# A helical minibinder against a Smittium CoA-binding domain protein

The surface we are looking at is made mostly of loops, with the edges of helices and a little strand among them. It includes an exposed tyrosine, a stretch rich in proline and glycine, and the hydrophobic end of the chain. It belongs to a CoA-binding domain-containing protein from Smittium, and a 74-residue minibinder covers it with its second and third helices.

The target sequence is: MSNPSQVAFLSRKVFGVAGASVDVSKYGNRVLKFYKSHNRNVIPINPKEKTIEDLEVVKTVPELVEMANVKYHVEPSQIALSIVTPPRVSEQILHDAAKAGIKQVWMQPGSEPANWQELSLTLGLDSVGGGPCVLMT

The binder starts as: MTPEERARERRLLRELRRLLREYRRVRRGSPRARELLARALSVAQRLHLRFGVEFDDEEQELFAAAERMRRARR

Predicted structure:
């Protein structure tokens, strides 16, 4: 059974992971490894690390957009953003994604701000949230 | 952690255990098994992200099951 937002998300060309982590016990690491093992172009976002899982790390959503363009030659509309952060951080990331022209976001279970559906509509984002886990795809 | 948050954590833990018990009883690869696995992963991630709960053995079971389910879809 396919969800249109999930299909649109998975069909993008470059994937960002906000909340990426060096800690193999964290879902931010497992989501990153999921993209690597499925041969997807993935860019980790983390404010402190320089490298995670042998990938160059960016600090912000604007830096994600810049690297996606420089390294993979894609525009923001071809970027999908996995979000594995606490709800307050996720809320800011939704704003940053919309401002940067990213349309496709996937909030892992537990990362969604309470108003994520209304906020997504207001920001023009095509969002996955409320339960679905990308690791099941 | 407030008493309300502690109660919510305990409810999620009970739900995860229930889902895993039922998952182990149904036919591997069935639509019901997929549904149970998806719900279990959702609950486990909420516990981890919101309450810091770590599941060494149970998380490995969930990830292995997810990988098997993905392979079955081809």
């Amino acid at each position: 059974m396919s969800n249109p937002s999930q299909v649109a998300f998975l069909s993008r060309k470059v994937f960002g992971v906000a909340g990426a982590s060096v800690d193999v016990s964290k879902y931010g690491n497992r989501v990153l490894k999921f993209y690597k093992s499925h041969n997807r172009n993935v860019i980790p976002i983390n404010p402190k690390e320089k490298t995670i899982e042998d990938l160059e790390v960016v600090k912000t959503v604007p830096e994600l957009v810049e690297m996606a363009n420089v390294k993979y030659h894609v525009e923001p509309s071809q970027i999908a953003l996995s979000i594995v952060t606490p709800p307050r951080v996720s809320e800011q990331i939704l704003h940053d994604a919309a401002k940067a022209g990213i349309k496709q976001v996937w909030m892992q279970p537990g990362s969604e701000p309470a108003n994520w559906q209304e906020l997504s509509l207001t920001l023009g984002l095509d969002s996955v949230g409320g339960g679905p886990c990308v690791l099941m795809t | 952690m407030t008493p309300e948050e502690r109660a919510r954590e305990r409810r999620l833990l009970r739900e995860l255990r229930r889902l895993l018990r039922e998952y182990r009883r149904v036919r591997r690869g069935s639509p019901r098994a997929r549904e149970l696995l998806a719900r279990a992963l959702s609950v486990a991630q909420r516990l981890h992200l919101r309450f810091g709960v770590e599941f060494d053995d149970e998380e490995q079971e969930l990830f292995a099951a997810a990988e098997r389910m993905r392979r079955a879809r081809r």

Every structure here, and every gain, loss or lack of change, is estimated by computation rather than measured. Each trial mutates the best design so far, which we call the parent.

## Helix 2 and the target's loops

We begin with L49G. Binder L49 rests against target T85, G110 and S111. The mutation is predicted to be strongly deleterious, and the complex can no longer be modelled reliably. Glycine removes the side chain and favors helices poorly, so lost packing and a looser helix could both contribute.

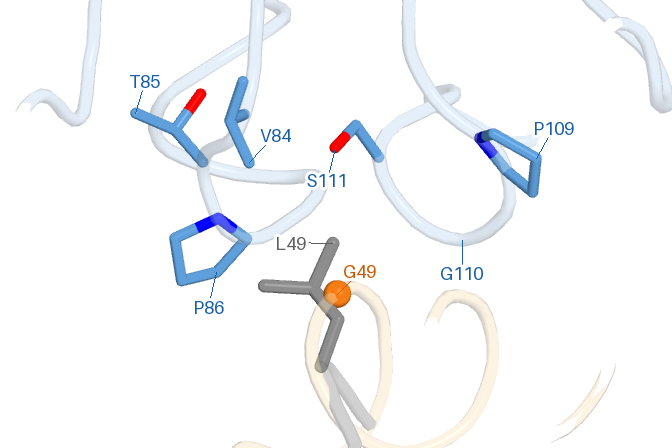
L49G near target T85, G110 and S111, with the old side chain gray, the new one orange and target residues blue. Throughout, dashed lines are the polar contacts of just the one model drawn; only those that persist from model to model count as bonds in the text.

Next come A38N and Q45L. Binder A38 only grazes target M136, while Q45 lies against Y27, P109 and C133 and hydrogen-bonds to Q108. The prediction is strongly deleterious, with no dependable binding geometry. Leucine cannot make that hydrogen bond, but the asparagine may share the blame.

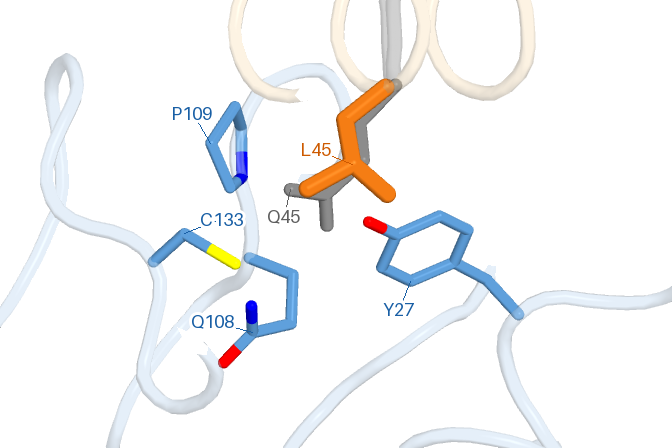
Q45L with target Y27, Q108, P109 and C133.

Q45H changes the same glutamine, now alongside R70K. In helix 3, R70 touches target F34, H38 and T137 and hydrogen-bonds to the L135 backbone. This pair is also predicted to be highly deleterious, and its placement is uncertain. A rigid ring may fit poorly at 45, or lysine may lack arginine's reach.

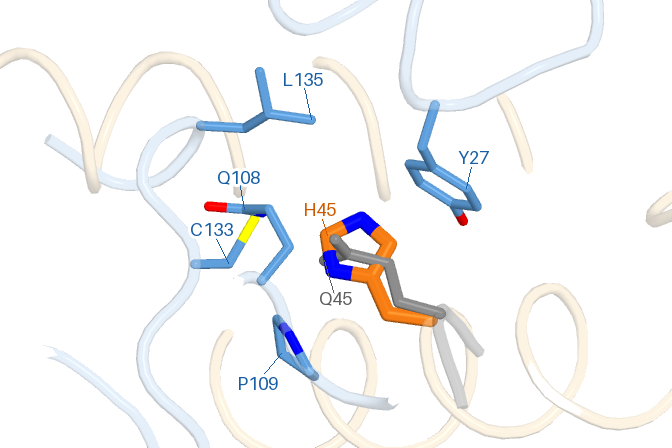
Q45H laid onto the parent's pose, near target Y27, Q108 and P109.

Now take R46I with R50Y. Binder R46 covers target P109 and G110 and forms a salt bridge with E112, and R50 lies on P87 and G110. Replacing both is predicted to be strongly deleterious. No trustworthy arrangement emerges, perhaps because two flexible, positive side chains disappear from beside an acidic loop.

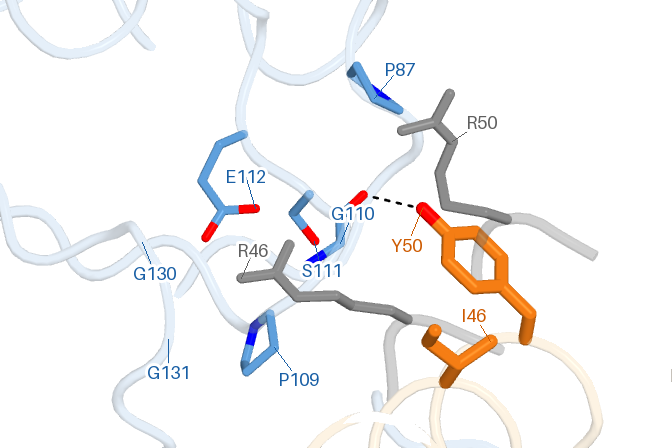
R46I and R50Y near target P87, P109, G110 and E112.

## Helix 3 and the target's C-terminus

In helix 3 we have A66L with M69W. Binder A66 just brushes target L135 and M136, and M69 just brushes M136. Together the mutations are predicted to be strongly beneficial, and this design becomes the parent.

L66 now meets L135, and W69 lies against M136. The larger side chains probably bury hydrophobic surface that was poorly covered, though we cannot divide the credit. Elsewhere, binder R50 gains a hydrogen bond to the E112 backbone, and E54 a salt bridge with K26. Binder R34 loses its hydrogen bond to the M136 backbone, S42 its contact with G131, and R46 its salt bridge.

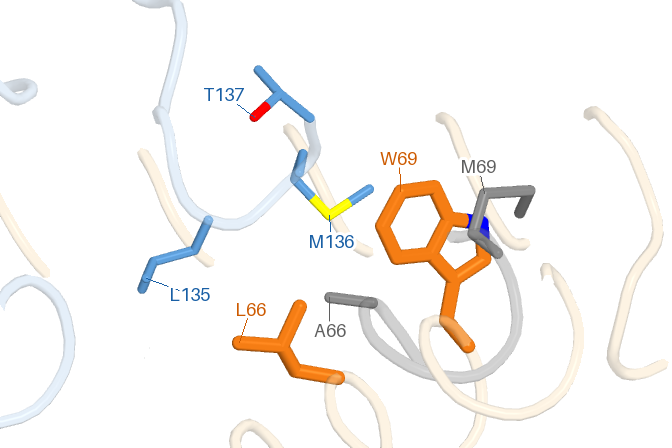
A66L and M69W with target L135, M136 and T137.

## Around target Y27 and P109

Back on helix 2, we combine Q45D and R46H. In this parent, Q45 touches target Y27 and P109 and bonds to Q108, while R46 covers P109 and G110. The predicted effect is heavily deleterious, leaving no reliable model of the complex. Both replacements are shorter, and aspartate may also bring a charge into a sheltered spot.

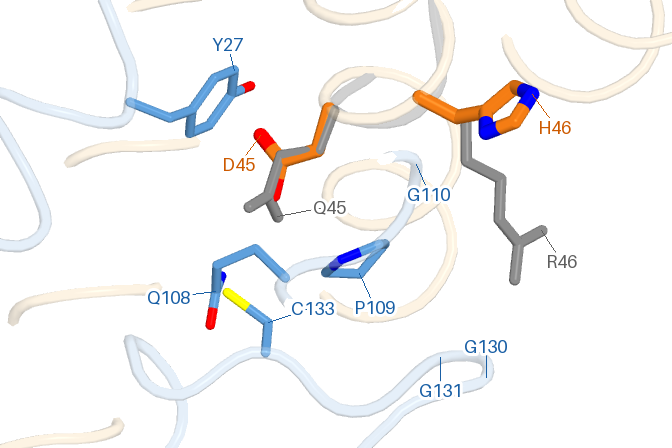
Q45D and R46H laid onto the parent's pose, near target Y27, Q108, P109 and G110.

L41I comes with H48M. Binder L41 contacts target M136, and H48 contacts Y27. Here too the prediction is strongly deleterious, and the binder has no clear position. Isoleucine branches close to the backbone and methionine gives up histidine's polarity, so either could be responsible.

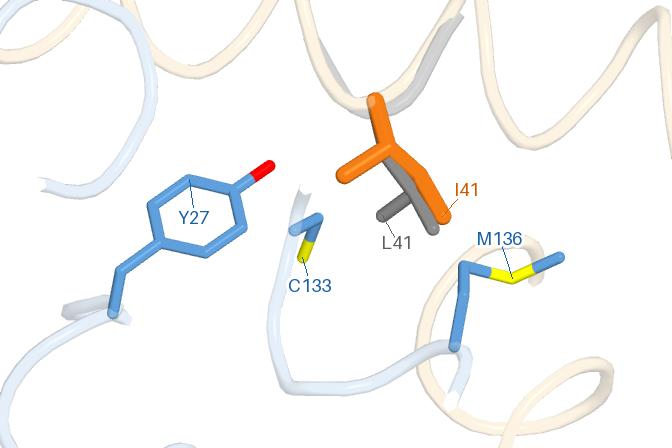
L41I laid onto the parent's pose, with target Y27, C133 and M136.

What about two aromatics, A44W and Q45F? Binder A44 scarcely reaches target Y27, next to where Q45 meets Y27, P109 and Q108. The pair is predicted to be strongly deleterious. W44 finds no lasting partner. F45 touches Y27, P109, C133 and L135 without the Q108 hydrogen bond. Binder E59 gains a salt bridge with target R30 and R70 meets F34, but F63 leaves Y27. The rings may be disturbing the fit around that tyrosine.

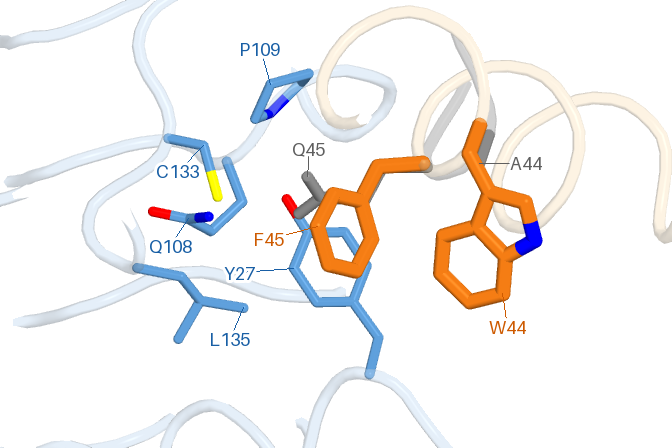
A44W and Q45F near target Y27, Q108, P109, C133 and L135.

S42I enlarges a binder serine that sits against target P109. It is predicted to be neutral, so the parent stays. Isoleucine keeps P109 and reaches G131, which suggests there is room here but little to earn by filling it.

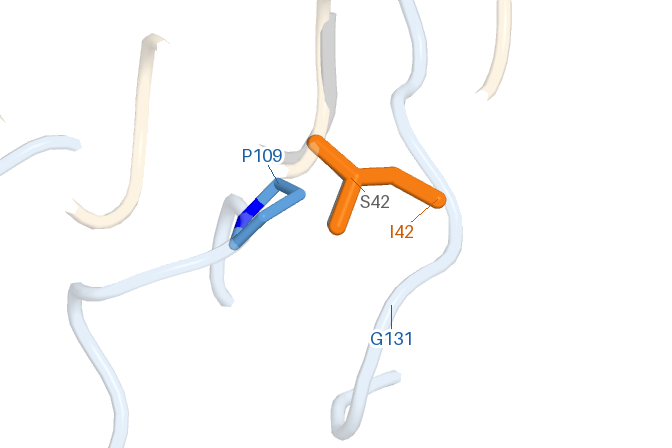
S42I with target P109 and G131.

H48Y changes only the binder histidine beside target Y27. A strongly deleterious effect is predicted, with no convincing bound arrangement. The longer, bulkier ring may simply not fit against this loop.

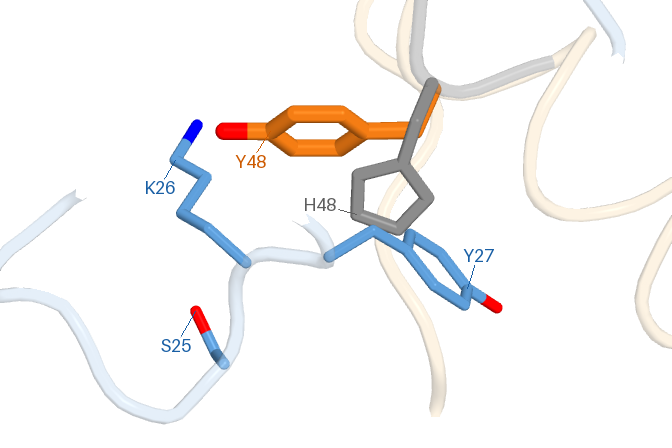
H48Y laid onto the parent's pose, with target S25, K26 and Y27.

## Where helices 2 and 3 share the surface

Q45M is paired with R73Y. The glutamine holds target Y27, P109 and Q108, and binder R73 hydrogen-bonds to the backbone of T137. The combination is predicted to be neutral and is not carried forward.

M45 lies against Y27, Q108, P109 and C133, while Y73 has no consistent contact. Binder L41 picks up C133 and L135, and R34 regains its hydrogen bond, but L49 loses T85 and L66 loses L135. So the Q108 hydrogen bond is dispensable in this setting. Methionine is unbranched and flexible like glutamine, and that shape may be what the other replacements lack, although each comes with a second mutation.

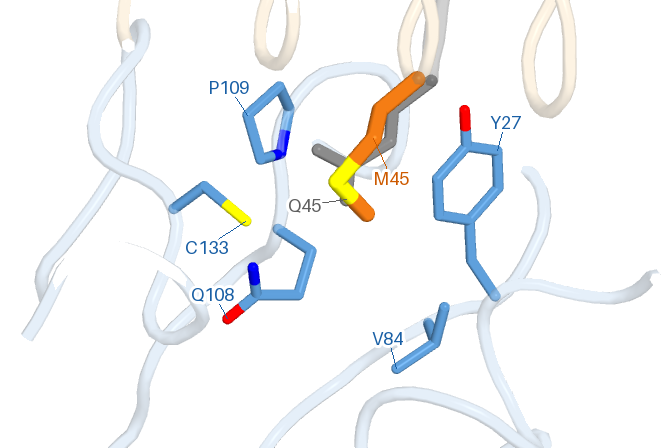
Q45M with target Y27, Q108, P109 and C133.

L41T with R73I alters the leucine on target M136 and the arginine bonded to T137. This is predicted to be deleterious. T41 touches Y27 and C133 instead of M136, and I73 hardly reaches T137. Binder H48 loses Y27, while R34 bonds to the M136 backbone, F63 meets S25 and R70 meets F34. Since the previous trial tolerates losing R73, suspicion falls on position 41, where both β-branched replacements appear in poorer designs.

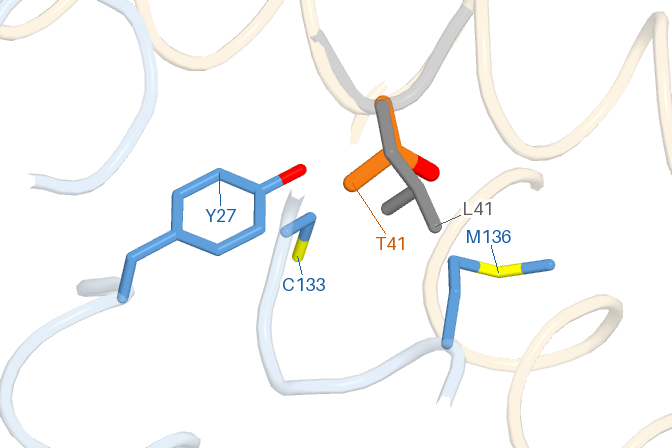
L41T with target Y27, C133 and M136.

L62W enlarges a helix 3 residue that only skims target Y27. The mutation is predicted to be strongly deleterious. Tryptophan gets no better hold on Y27. Binder F63 gains L135 and L66 gains M136, but L37 and W69 both lose M136. The bulky ring may be shifting how the binder's helices sit together.

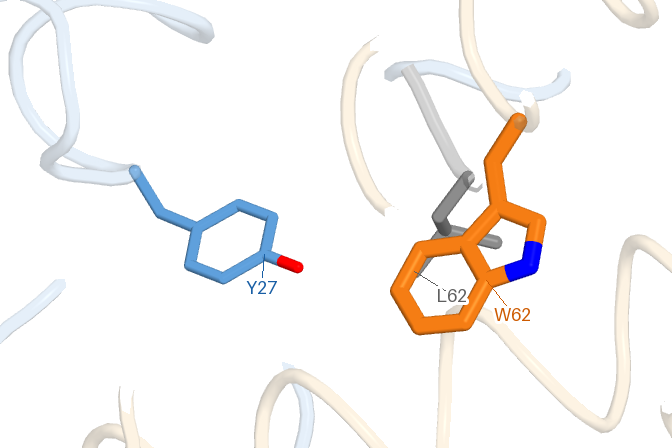
L62W beside target Y27.

## The K26 loop and the neighboring loops

H48E puts an acid in place of the binder histidine against target Y27. It is predicted to be beneficial, and it joins L66 and W69 in the parent. E48 lies along K26 and Y27 and hydrogen-bonds to the Y27 backbone, while binder L41 and A44 now also touch Y27. A slim hydrogen-bond acceptor seems to suit this loop, which fits the results with tyrosine and, less directly, methionine. The positive charge of K26 may help, although no salt bridge is seen.

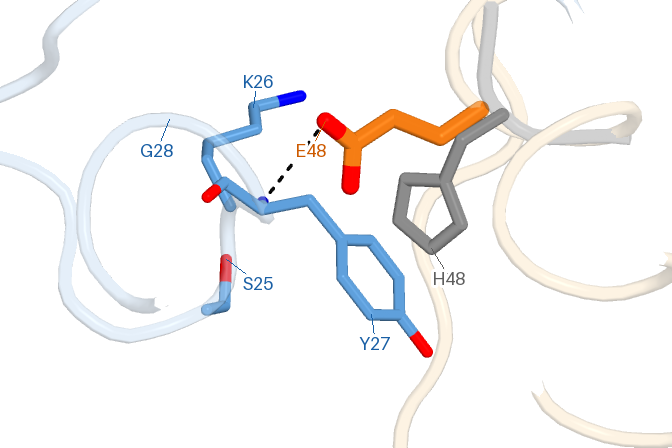
H48E with target S25, K26, Y27 and G28.

E54D shortens a binder loop residue that, in this parent, only grazes target K26. The prediction is neutral, and we keep glutamate. Aspartate makes no persistent contact, so there was probably little to lose.

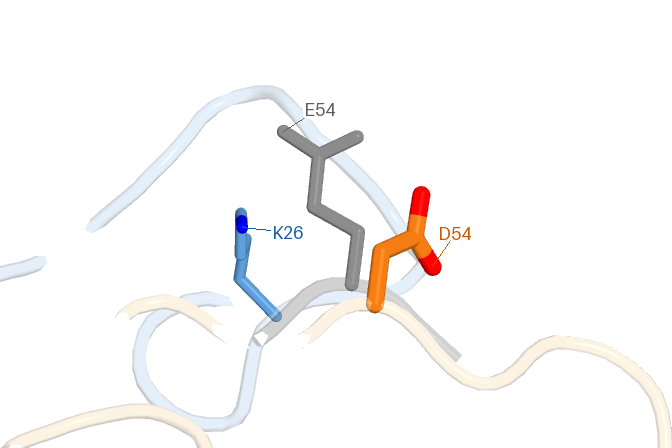
E54D near target K26.

L49I changes the leucine now nestled against target V84, T85, G110 and S111. It too is predicted to be neutral, and leucine stays. Isoleucine keeps V84, G110 and S111 but loses T85, and binder L41 slips off Y27. Set beside glycine, this suggests that hydrophobic bulk matters more here than exact branching.

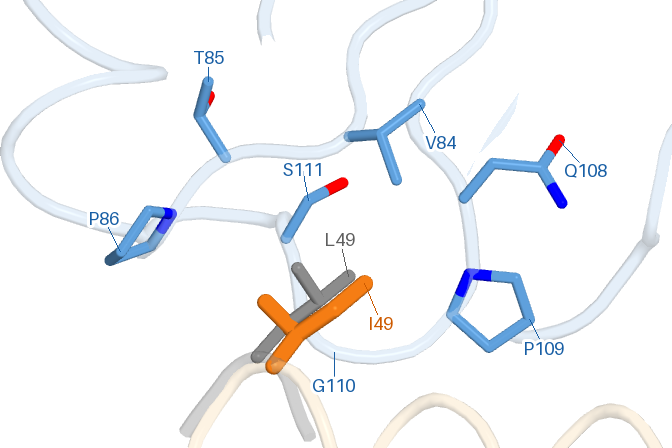
L49I with target V84, T85, G110 and S111.

## What this surface asks of a binder

The best design carries H48E, A66L and M69W. It is predicted to be far better than the start, with a confidently modelled interface.

Its sequence is: MTPEERARERRLLRELRRLLREYRRVRRGSPRARELLARALSVAQRLELRFGVEFDDEEQELFAALERWRRARR

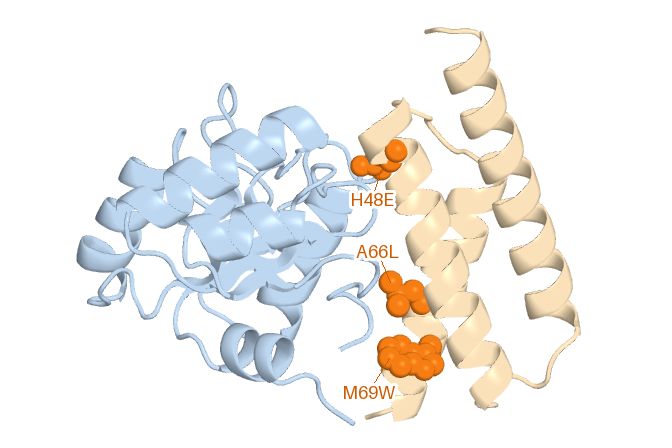
The final complex, with the target pale blue, the binder pale orange and side chains that differ from the start as orange spheres.

The predictions favor hydrophobic cover for target L135 and M136, supplied by binder L66 and W69 as a pair, alongside L37 and L41. Around target Y27, they favor glutamate at binder position 48 to reach the backbone and an unbranched side chain at 45, either glutamine or possibly methionine, with F63 close by. Position 49 appears to need a leucine-sized hydrophobic group against V84, G110 and S111. The arginines at 46 and 50 are worth keeping along the P109 to E112 loop, though they are only changed in pairs of mutations. Positions 42 and 54, and probably 73, are more forgiving.

The predictions argue against glycine at 49, tyrosine at 48 and tryptophan at 62. With less certainty, they also discourage β-branching at 41 and rings, branches or a short acid at 45. Added bulk is favored by the target's hydrophobic C-terminus, while around Y27 slender side chains fare better.